The surface this nanobody covers is a stretch of β-strands and their adjoining loops on CcmA, a cell shape determination protein from Burkholderiaceae. Aromatic and aliphatic side chains lie along the strands, with polar and charged residues scattered around them.

The target sequence: MESFDTLVGKSSVIHGRMTVHDSLRIDGKVFGNLEPADKYPCSIAVGPSGVVTGNIHCNKAYIAGKVIGNIFAKELIFLSDCAVVHGDISAEAFTIATGAVIEGTMLQANRKVRNPQSNQLRSSTSASSMTSV

The starting nanobody: QVQLVESGGGSVQAGGSLRLSCAASGYVSSILIVAWFRQAPGKGDERVAVIYIVFDRGNYADSVKGRFTISQDNAKNTVYLQMNSLKPEDTALYYCASEYYTPGRTIEINWGQGTQVTVSS

Modelled complex:
């Protein structure tokens, strides 16, 4: 299970750009863009109480709070059932729970061909049934 | 790759409690969602609970809401299903599944083998 090295706590308010080296969990408010440190992958999580006003650039984004701005993730965007995004989202893969709100466009970039894993391809009863809570 | 092993099943009288465990191994840092399903003889599968791992947030089927609680222990890489006020109609094979992301691949699902729960009147 993924852990996060840096926390913006629930009562914190940050103004300005943040450069993320590894991982960042946001439970407070950030006014500014979130960007990876040069050439290093990063993961960003916006918790249920978190608000980001600005653009997010990362490898993986996990959203349960509010983002006012665009999300550009190289690998994955995960939206929980209480996520609210006002802006465009772009990733190779999405997991979007029922109840998530997107007011913008969704672009799935660089889609990977699934490996031939016969049970998952033919008998998979559903990635969608797990995400449709 | 993620592997799941269920435990904690057994027989209990109506009104009793059991706690099921879903122990994850392998690539556990990539797990996004863990869900508990059940299958009673002659019935289709029912998803009873799901947990969003990053946010420690659970959701439940109406049939178990208020009686079952899904939770996680990150130190043990284990997801639990606490089942209280058990009824004979809760008798089923219970199994967990994980949804996880593997870099260079898509979203993948692994299933456990299941653990039997039997609730007698």
């Amino acid at each position: 299970m993924e852990s996060f090295d840096t926390l913006v706590g629930k009562s914190s308010v940050i103004h300005g750009r943040m450069t993320v080296h590894d991982s960042l969990r946001i439970d407070g408010k950030v006014f500014g863009n979130l960007e990876p440190a040069d050439k290093y992958p990063c993961s960003i999580a916006v918790g249920p109480s978190g608000v980001v006003t600005g653009n997010i650039h990362c490898n993986k984004a996990y959203i349960a709070g509010k983002v006012i701005g665009n999300i550009f993730a190289k690998e994955l965007i995960f939206l929980s059932d209480c996520a609210v995004v006002h802006g465009d989202i772009s990733a190779e893969a999405f997991t979007i729970a029922t109840g998530a709100v997107i007011e913008g466009t969704m672009l799935q970039a660089n889609r990977k061909v699934r490996n031939p894993q016969s049970n998952q391809l033919r008998s998979s009863t559903s990635a969608s049934s797990m995400t449709s809570v | 790759q993620v592997q799941l092993v269920e435990s904690g099943g057994g027989s209990v009288q109506a009104g009793g409690s059991l706690r099921l465990s879903c122990a994850a191994s392998g690539y556990v840092s990539s797990i996004l969602i863990v869900a508990w399903f059940r299958q009673a003889p002659g019935k289709g599968d029912e998803r009873v609970a799901v947990i969003y791992i990053v946010f420690d947030r659970g959701n439940y089927a109406d049939s178990v809401k208020g009686r079952f609680t899904i939770s996680q222990d990150n130190a043990k890489n284990t997801v639990y299903l606490q089942m209280n006020s058990l009824k004979p109609e809760d008798t089923a094979l219970y199994y967990c599944a994980s949804e996880y992301y593997t870099p260079g691949r898509t979203i993948e699902i692994n299933w456990g083998q299941g653990t039997q729960v039997t609730v007698s009147s």

Every structure and binding outcome here comes from computation, and none has been measured. Residues are numbered sequentially along each chain, not by an antibody scheme.

At the start, the binder's CDR2 lies over target Y62 and F78 and reaches the acidic D81. CDR1 touches target L76 and F78, while CDR3 meets E75, L76, A93 and the C-terminal stretch. Each candidate mutates the working design, the best binder so far, and is compared with it.

The first candidate, Y52→W in CDR2, is predicted to be neutral. The tyrosine rests against target F78, D81 and A97, and tryptophan keeps the first two. The larger ring seems to fit but finds no new partner, so Y52 stays.

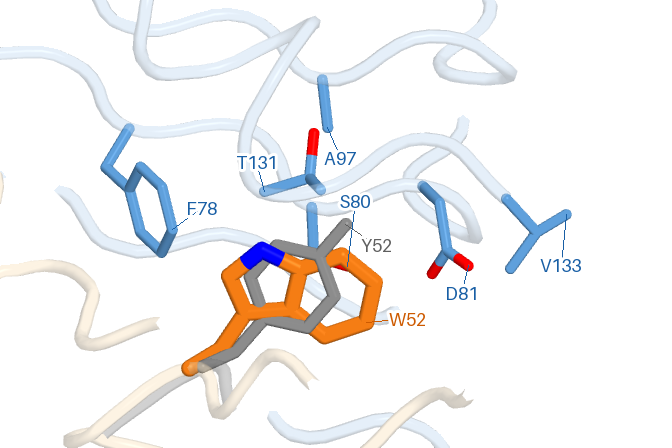
Y52→W beside target F78, D81 and A97, with the old side chain in gray, the new one in orange and target residues in blue. Only one of the repeated predictions is pictured each time, with dashes for its possible hydrogen bonds; the text follows the consensus of the predictions, so the two can differ.

E99→Q in CDR3 also comes out neutral in the prediction. Glutamine has nearly the shape of glutamate and lies against target M130 just as it did, which suggests that this contact does not depend on charge. The working design keeps E99.

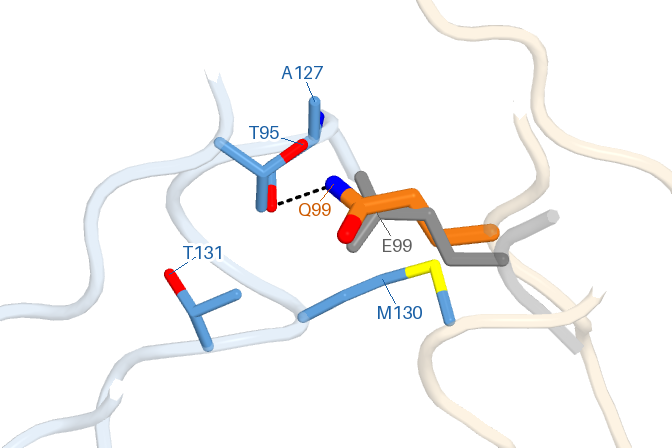
E99→Q near target T95, A127 and M130.

F55→L in CDR2 is predicted to be deleterious. The phenylalanine is surrounded by target R25, A45, V46, G47, Y62, I63, A64 and F78, and with leucine the model cannot place the binder reliably. Leucine is hydrophobic too, but it probably lacks the reach and flat face to fill this pocket. F55 remains.

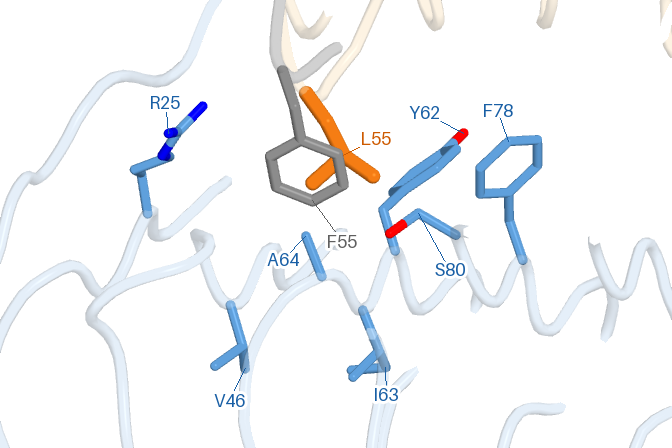
F55→L among target R25, V46, Y62, A64 and F78.

In CDR1, S29→N is predicted to make no real difference. Serine only grazes target M1 and E2, whereas asparagine sits against M1 and hydrogen bonds to its backbone. A bond to an exposed chain end may be worth little more than the bond to water it replaces. The mutation is not kept.

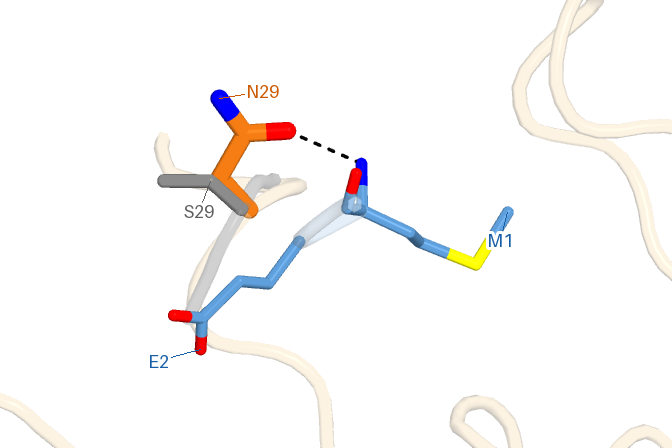
S29→N next to target M1 and E2.

R57→Y in CDR2 is predicted to be beneficial. Arginine offers a salt bridge to target D81. Tyrosine trades it for hydrogen bonds to both S80 and D81, and lays its ring against P48 and C82. Combining nonpolar packing with polar bonds appears to suit these loops better than a single charge pair does. Y57 enters the working design.

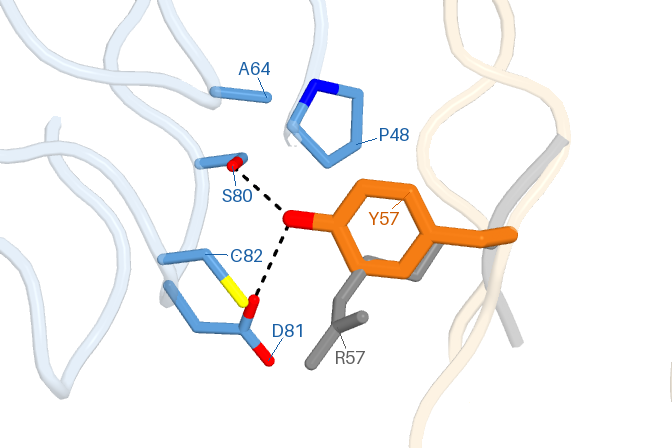
R57→Y with target P48, S80, D81 and C82.

The prediction for I33→V + A97→V is beneficial. In CDR1, valine keeps isoleucine's contact with target F78, while the binder's position 97, at the base of CDR3, has no lasting contact before or after. The binder shifts on the target, and its E99 gains a hydrogen bond to target T95. Altered packing within the nanobody may be responsible, but neither mutation can be credited alone. Both are carried forward.

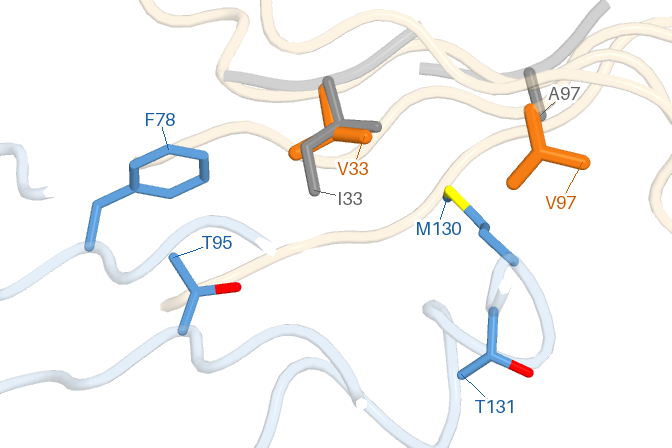
I33→V + A97→V, with target F78, T95 and M130.

G104→S in CDR3 is predicted to be beneficial as well. Neither residue holds a contact with the target. Elsewhere, binder E99 goes from hydrogen bonding with target T95 to resting against it, and binder F55 and I107 lose touch with target F78 and A93, respectively. These contacts do not explain the gain, though replacing a flexible glycine might steady the loop. S104 joins the working design.

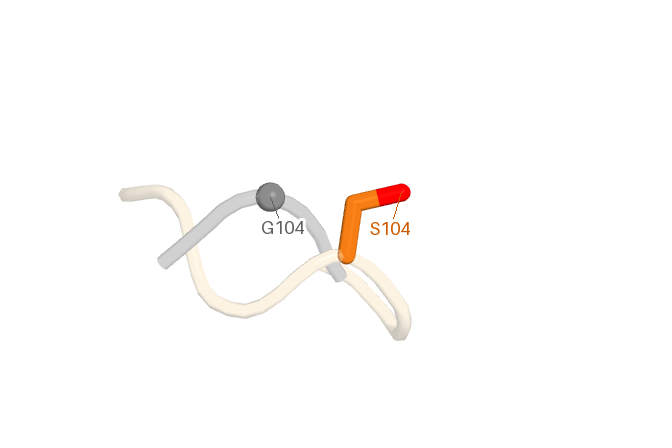
G104→S, with no target residue close enough to be drawn.

F55→V is predicted to be deleterious. Valine touches target Y62 and A64, and its backbone hydrogen bonds to R25, but the ring's contacts from A45 through P48 disappear. The binder shifts, and the neighbouring V54 loses its own hold on target F4 and R25. As with leucine, a smaller aliphatic side chain seems unable to fill the pocket, and F55 is retained.

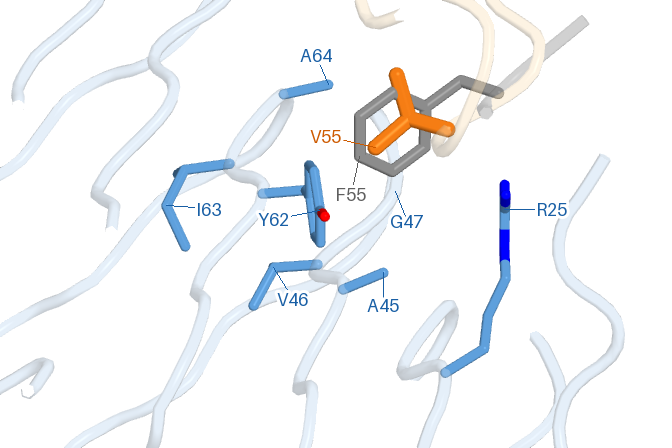
F55→V among target R25, A45, Y62 and A64.

For V34→F + I107→Y, the predicted effect is strongly deleterious. V34 in CDR1 makes no stable target contact, and I107 in CDR3 only brushes target L76, A93, F94 and T95. With both enlarged, no reliable binding position emerges. Either ring could crowd the nanobody's own packing or the interface, and the two effects cannot be separated. Both mutations are dropped.

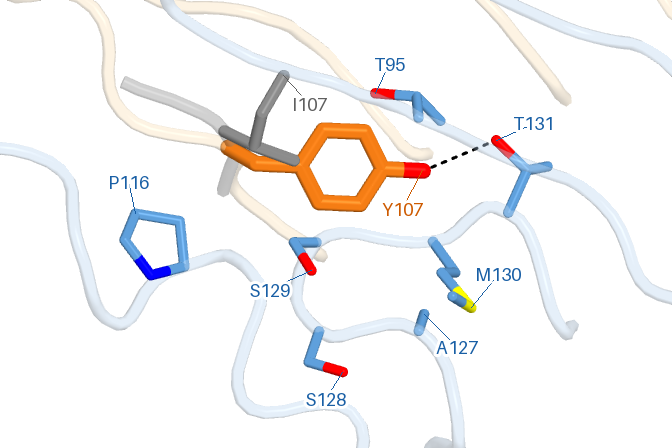
I107→Y near target T95, A127 and M130.

N59→H in CDR2 is predicted to be strongly deleterious. Histidine hydrogen bonds to target D81, as asparagine did, and also presses against it. However, binder Y52 loses its own bond to D81, and Y57 no longer packs against target S80. The bulkier ring may disturb a close arrangement in which three binder residues share one aspartate. N59 stays.

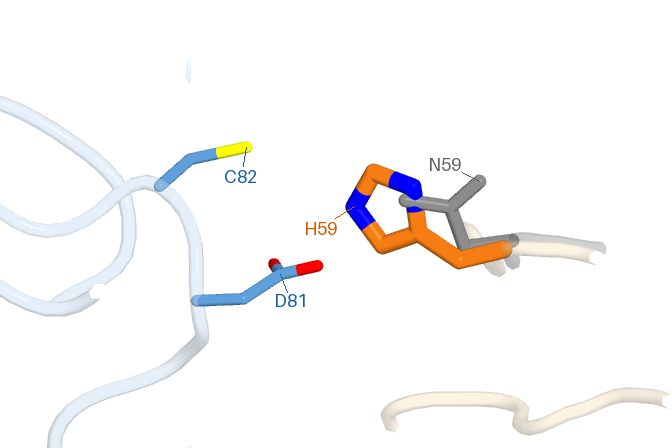
N59→H beside target D81 and C82.

Back in CDR3, E99→R is deleterious in the prediction. Arginine lies against target T95 and V133, the same partners glutamate has in the working design, so the contacts give no clear reason. Its extra length or positive charge may be unwelcome here. The mutation is set aside.

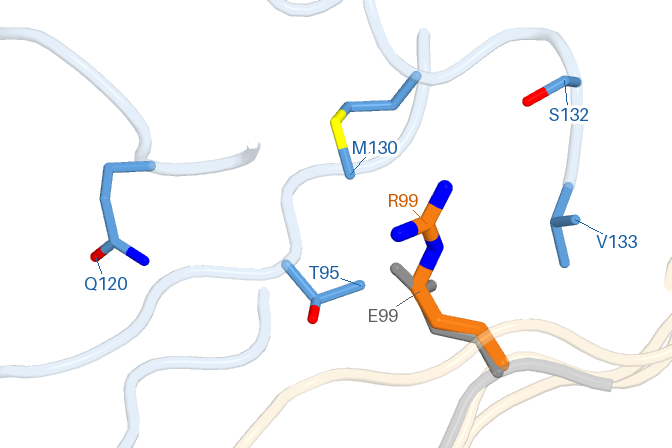
E99→R near target T95 and V133.

Y52→K is predicted to be strongly deleterious. Lysine forms a salt bridge with target D81 and still touches F78, but gives up the tyrosine's packing against S80, D81 and A97. Binder Y57 also loses its packing on target S80. Since tryptophan was tolerated earlier, the likely need is for a broad aromatic surface, which a charge on a thin chain cannot replace. Y52 is kept.

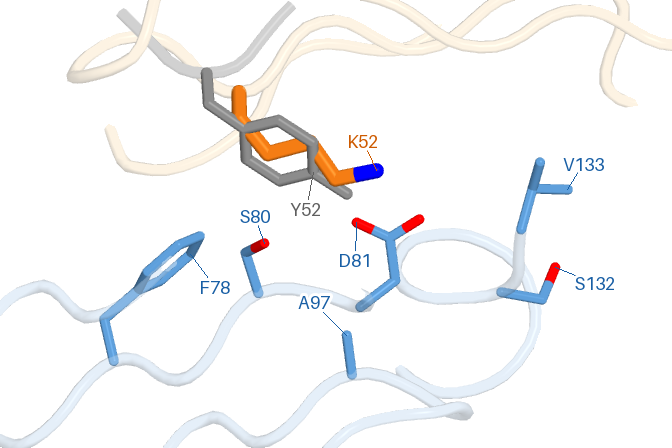
Y52→K with target F78, S80, D81 and A97.

The model predicts Y57→W to be strongly deleterious too. Tryptophan still reaches target P48 and C82, but it loses the packing against A64 and S80 and the hydrogen bonds to S80 and D81. Being aromatic is apparently not enough here, and tyrosine's size and hydroxyl probably both matter. The working design holds on to Y57.

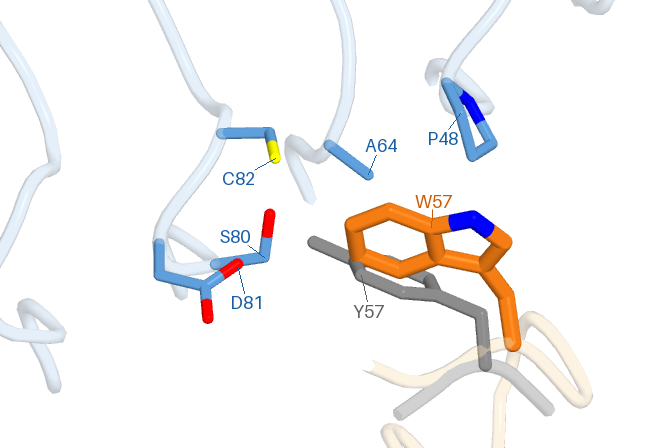
Y57→W among target P48, A64, S80, D81 and C82.

S104→W is predicted to be neutral. Even this large side chain finds no lasting partner on the target. That fits the idea that the earlier gain came from removing glycine rather than from anything particular to serine, which stays in place.

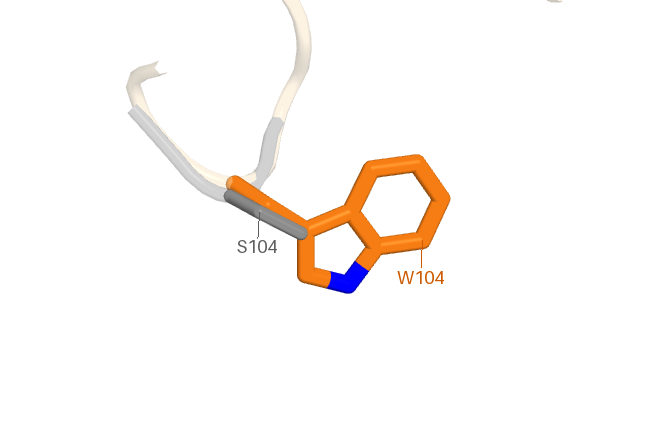
S104→W, with no target residue near enough to appear.

With E99→L, the predicted effect is deleterious. Leucine keeps the contact with target T95 but loses V133. Glutamine was tolerated in the starting design, while arginine and leucine both fall short in this one, so the position may prefer a polar side chain of about glutamate's length. E99 remains.

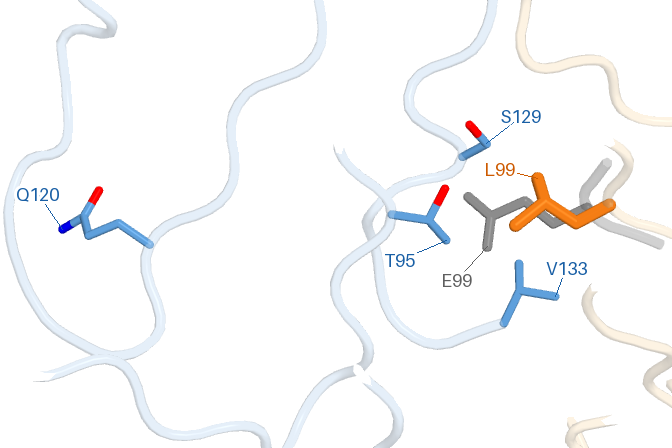
E99→L near target T95 and V133.

V54→W in CDR2 is predicted to be deleterious. Tryptophan preserves valine's contacts with target F4 and Y62 and the backbone hydrogen bond to R25, and it adds a contact with E2. Yet binder Y57 loses its packing against target S80, hinting that the bulk nudges the rest of the loop. V54 is left as it is.

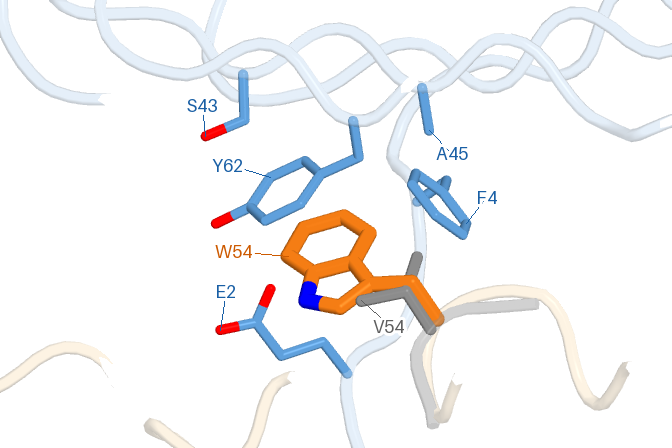
V54→W beside target E2, F4 and Y62.

Y57→R + Y101→N is predicted to be strongly deleterious. Arginine restores the salt bridge to target D81 at the cost of the tyrosine's packing and hydrogen bonds. In CDR3, Y101 had rested on target K60, E75 and L76, whereas asparagine hardly reaches the surface, and the binder shifts. The earlier comparison at position 57 suggests that arginine accounts for some of the loss, but the share due to Y101→N is unknown. Neither is kept.

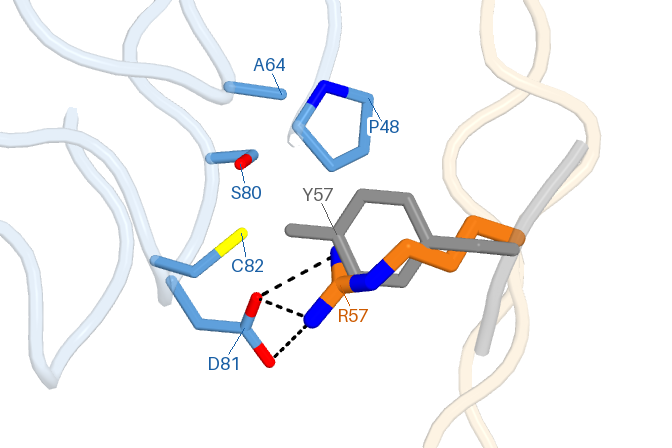
Y57→R with target P48, S80, D81 and C82.

The best design overall carries I33→V + R57→Y + A97→V + G104→S. It is predicted to bind far better than the starting nanobody, and its interface is modelled with confidence.

Its sequence: QVQLVESGGGSVQAGGSLRLSCAASGYVSSILVVAWFRQAPGKGDERVAVIYIVFDYGNYADSVKGRFTISQDNAKNTVYLQMNSLKPEDTALYYCVSEYYTPSRTIEINWGQGTQVTVSS

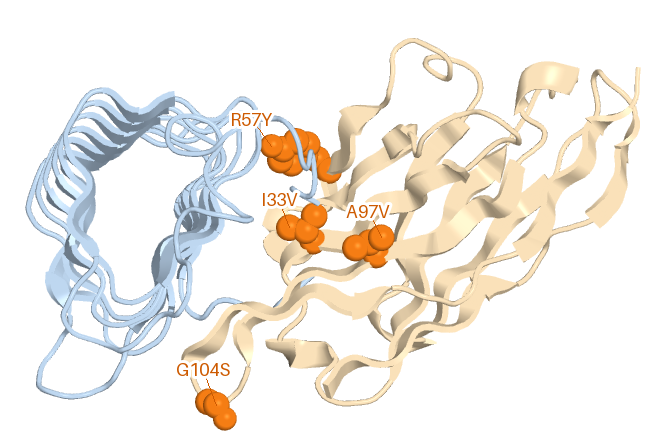
The whole final complex, with the target in pale blue, the binder in pale orange and the side chains that differ from the start as orange spheres.

On this target, the predictions favor an interface carried by CDR2. Binder position 55 wants a ring such as phenylalanine to fill the pocket lined by target R25, A45 through P48, and Y62 through A64. Beside it, a compact valine at 54 suits target F4 and Y62. Around target D81, the favored set is an aromatic residue at 52 that also covers F78, a tyrosine at 57 that packs against the loops and hydrogen bonds to S80 and D81, and a small asparagine at 59.

The other loops extend this footprint. Binder L32 and V33 provide nonpolar contacts with target F78, Y101 covers K60, E75 and L76, and R105 pairs with E92, though it also sits near the like charge of target R111. The predictions prefer glutamate or possibly glutamine at binder position 99, and something other than glycine at 104.

They argue against smaller aliphatic residues at 55, extra bulk at 54, 57 or 59, arginine or leucine at 99, and aromatic rings introduced together at 34 and 107. They also discourage trading a well-packed tyrosine for a salt bridge to target D81, which appears better served by rings and hydrogen bonds than by an opposite charge.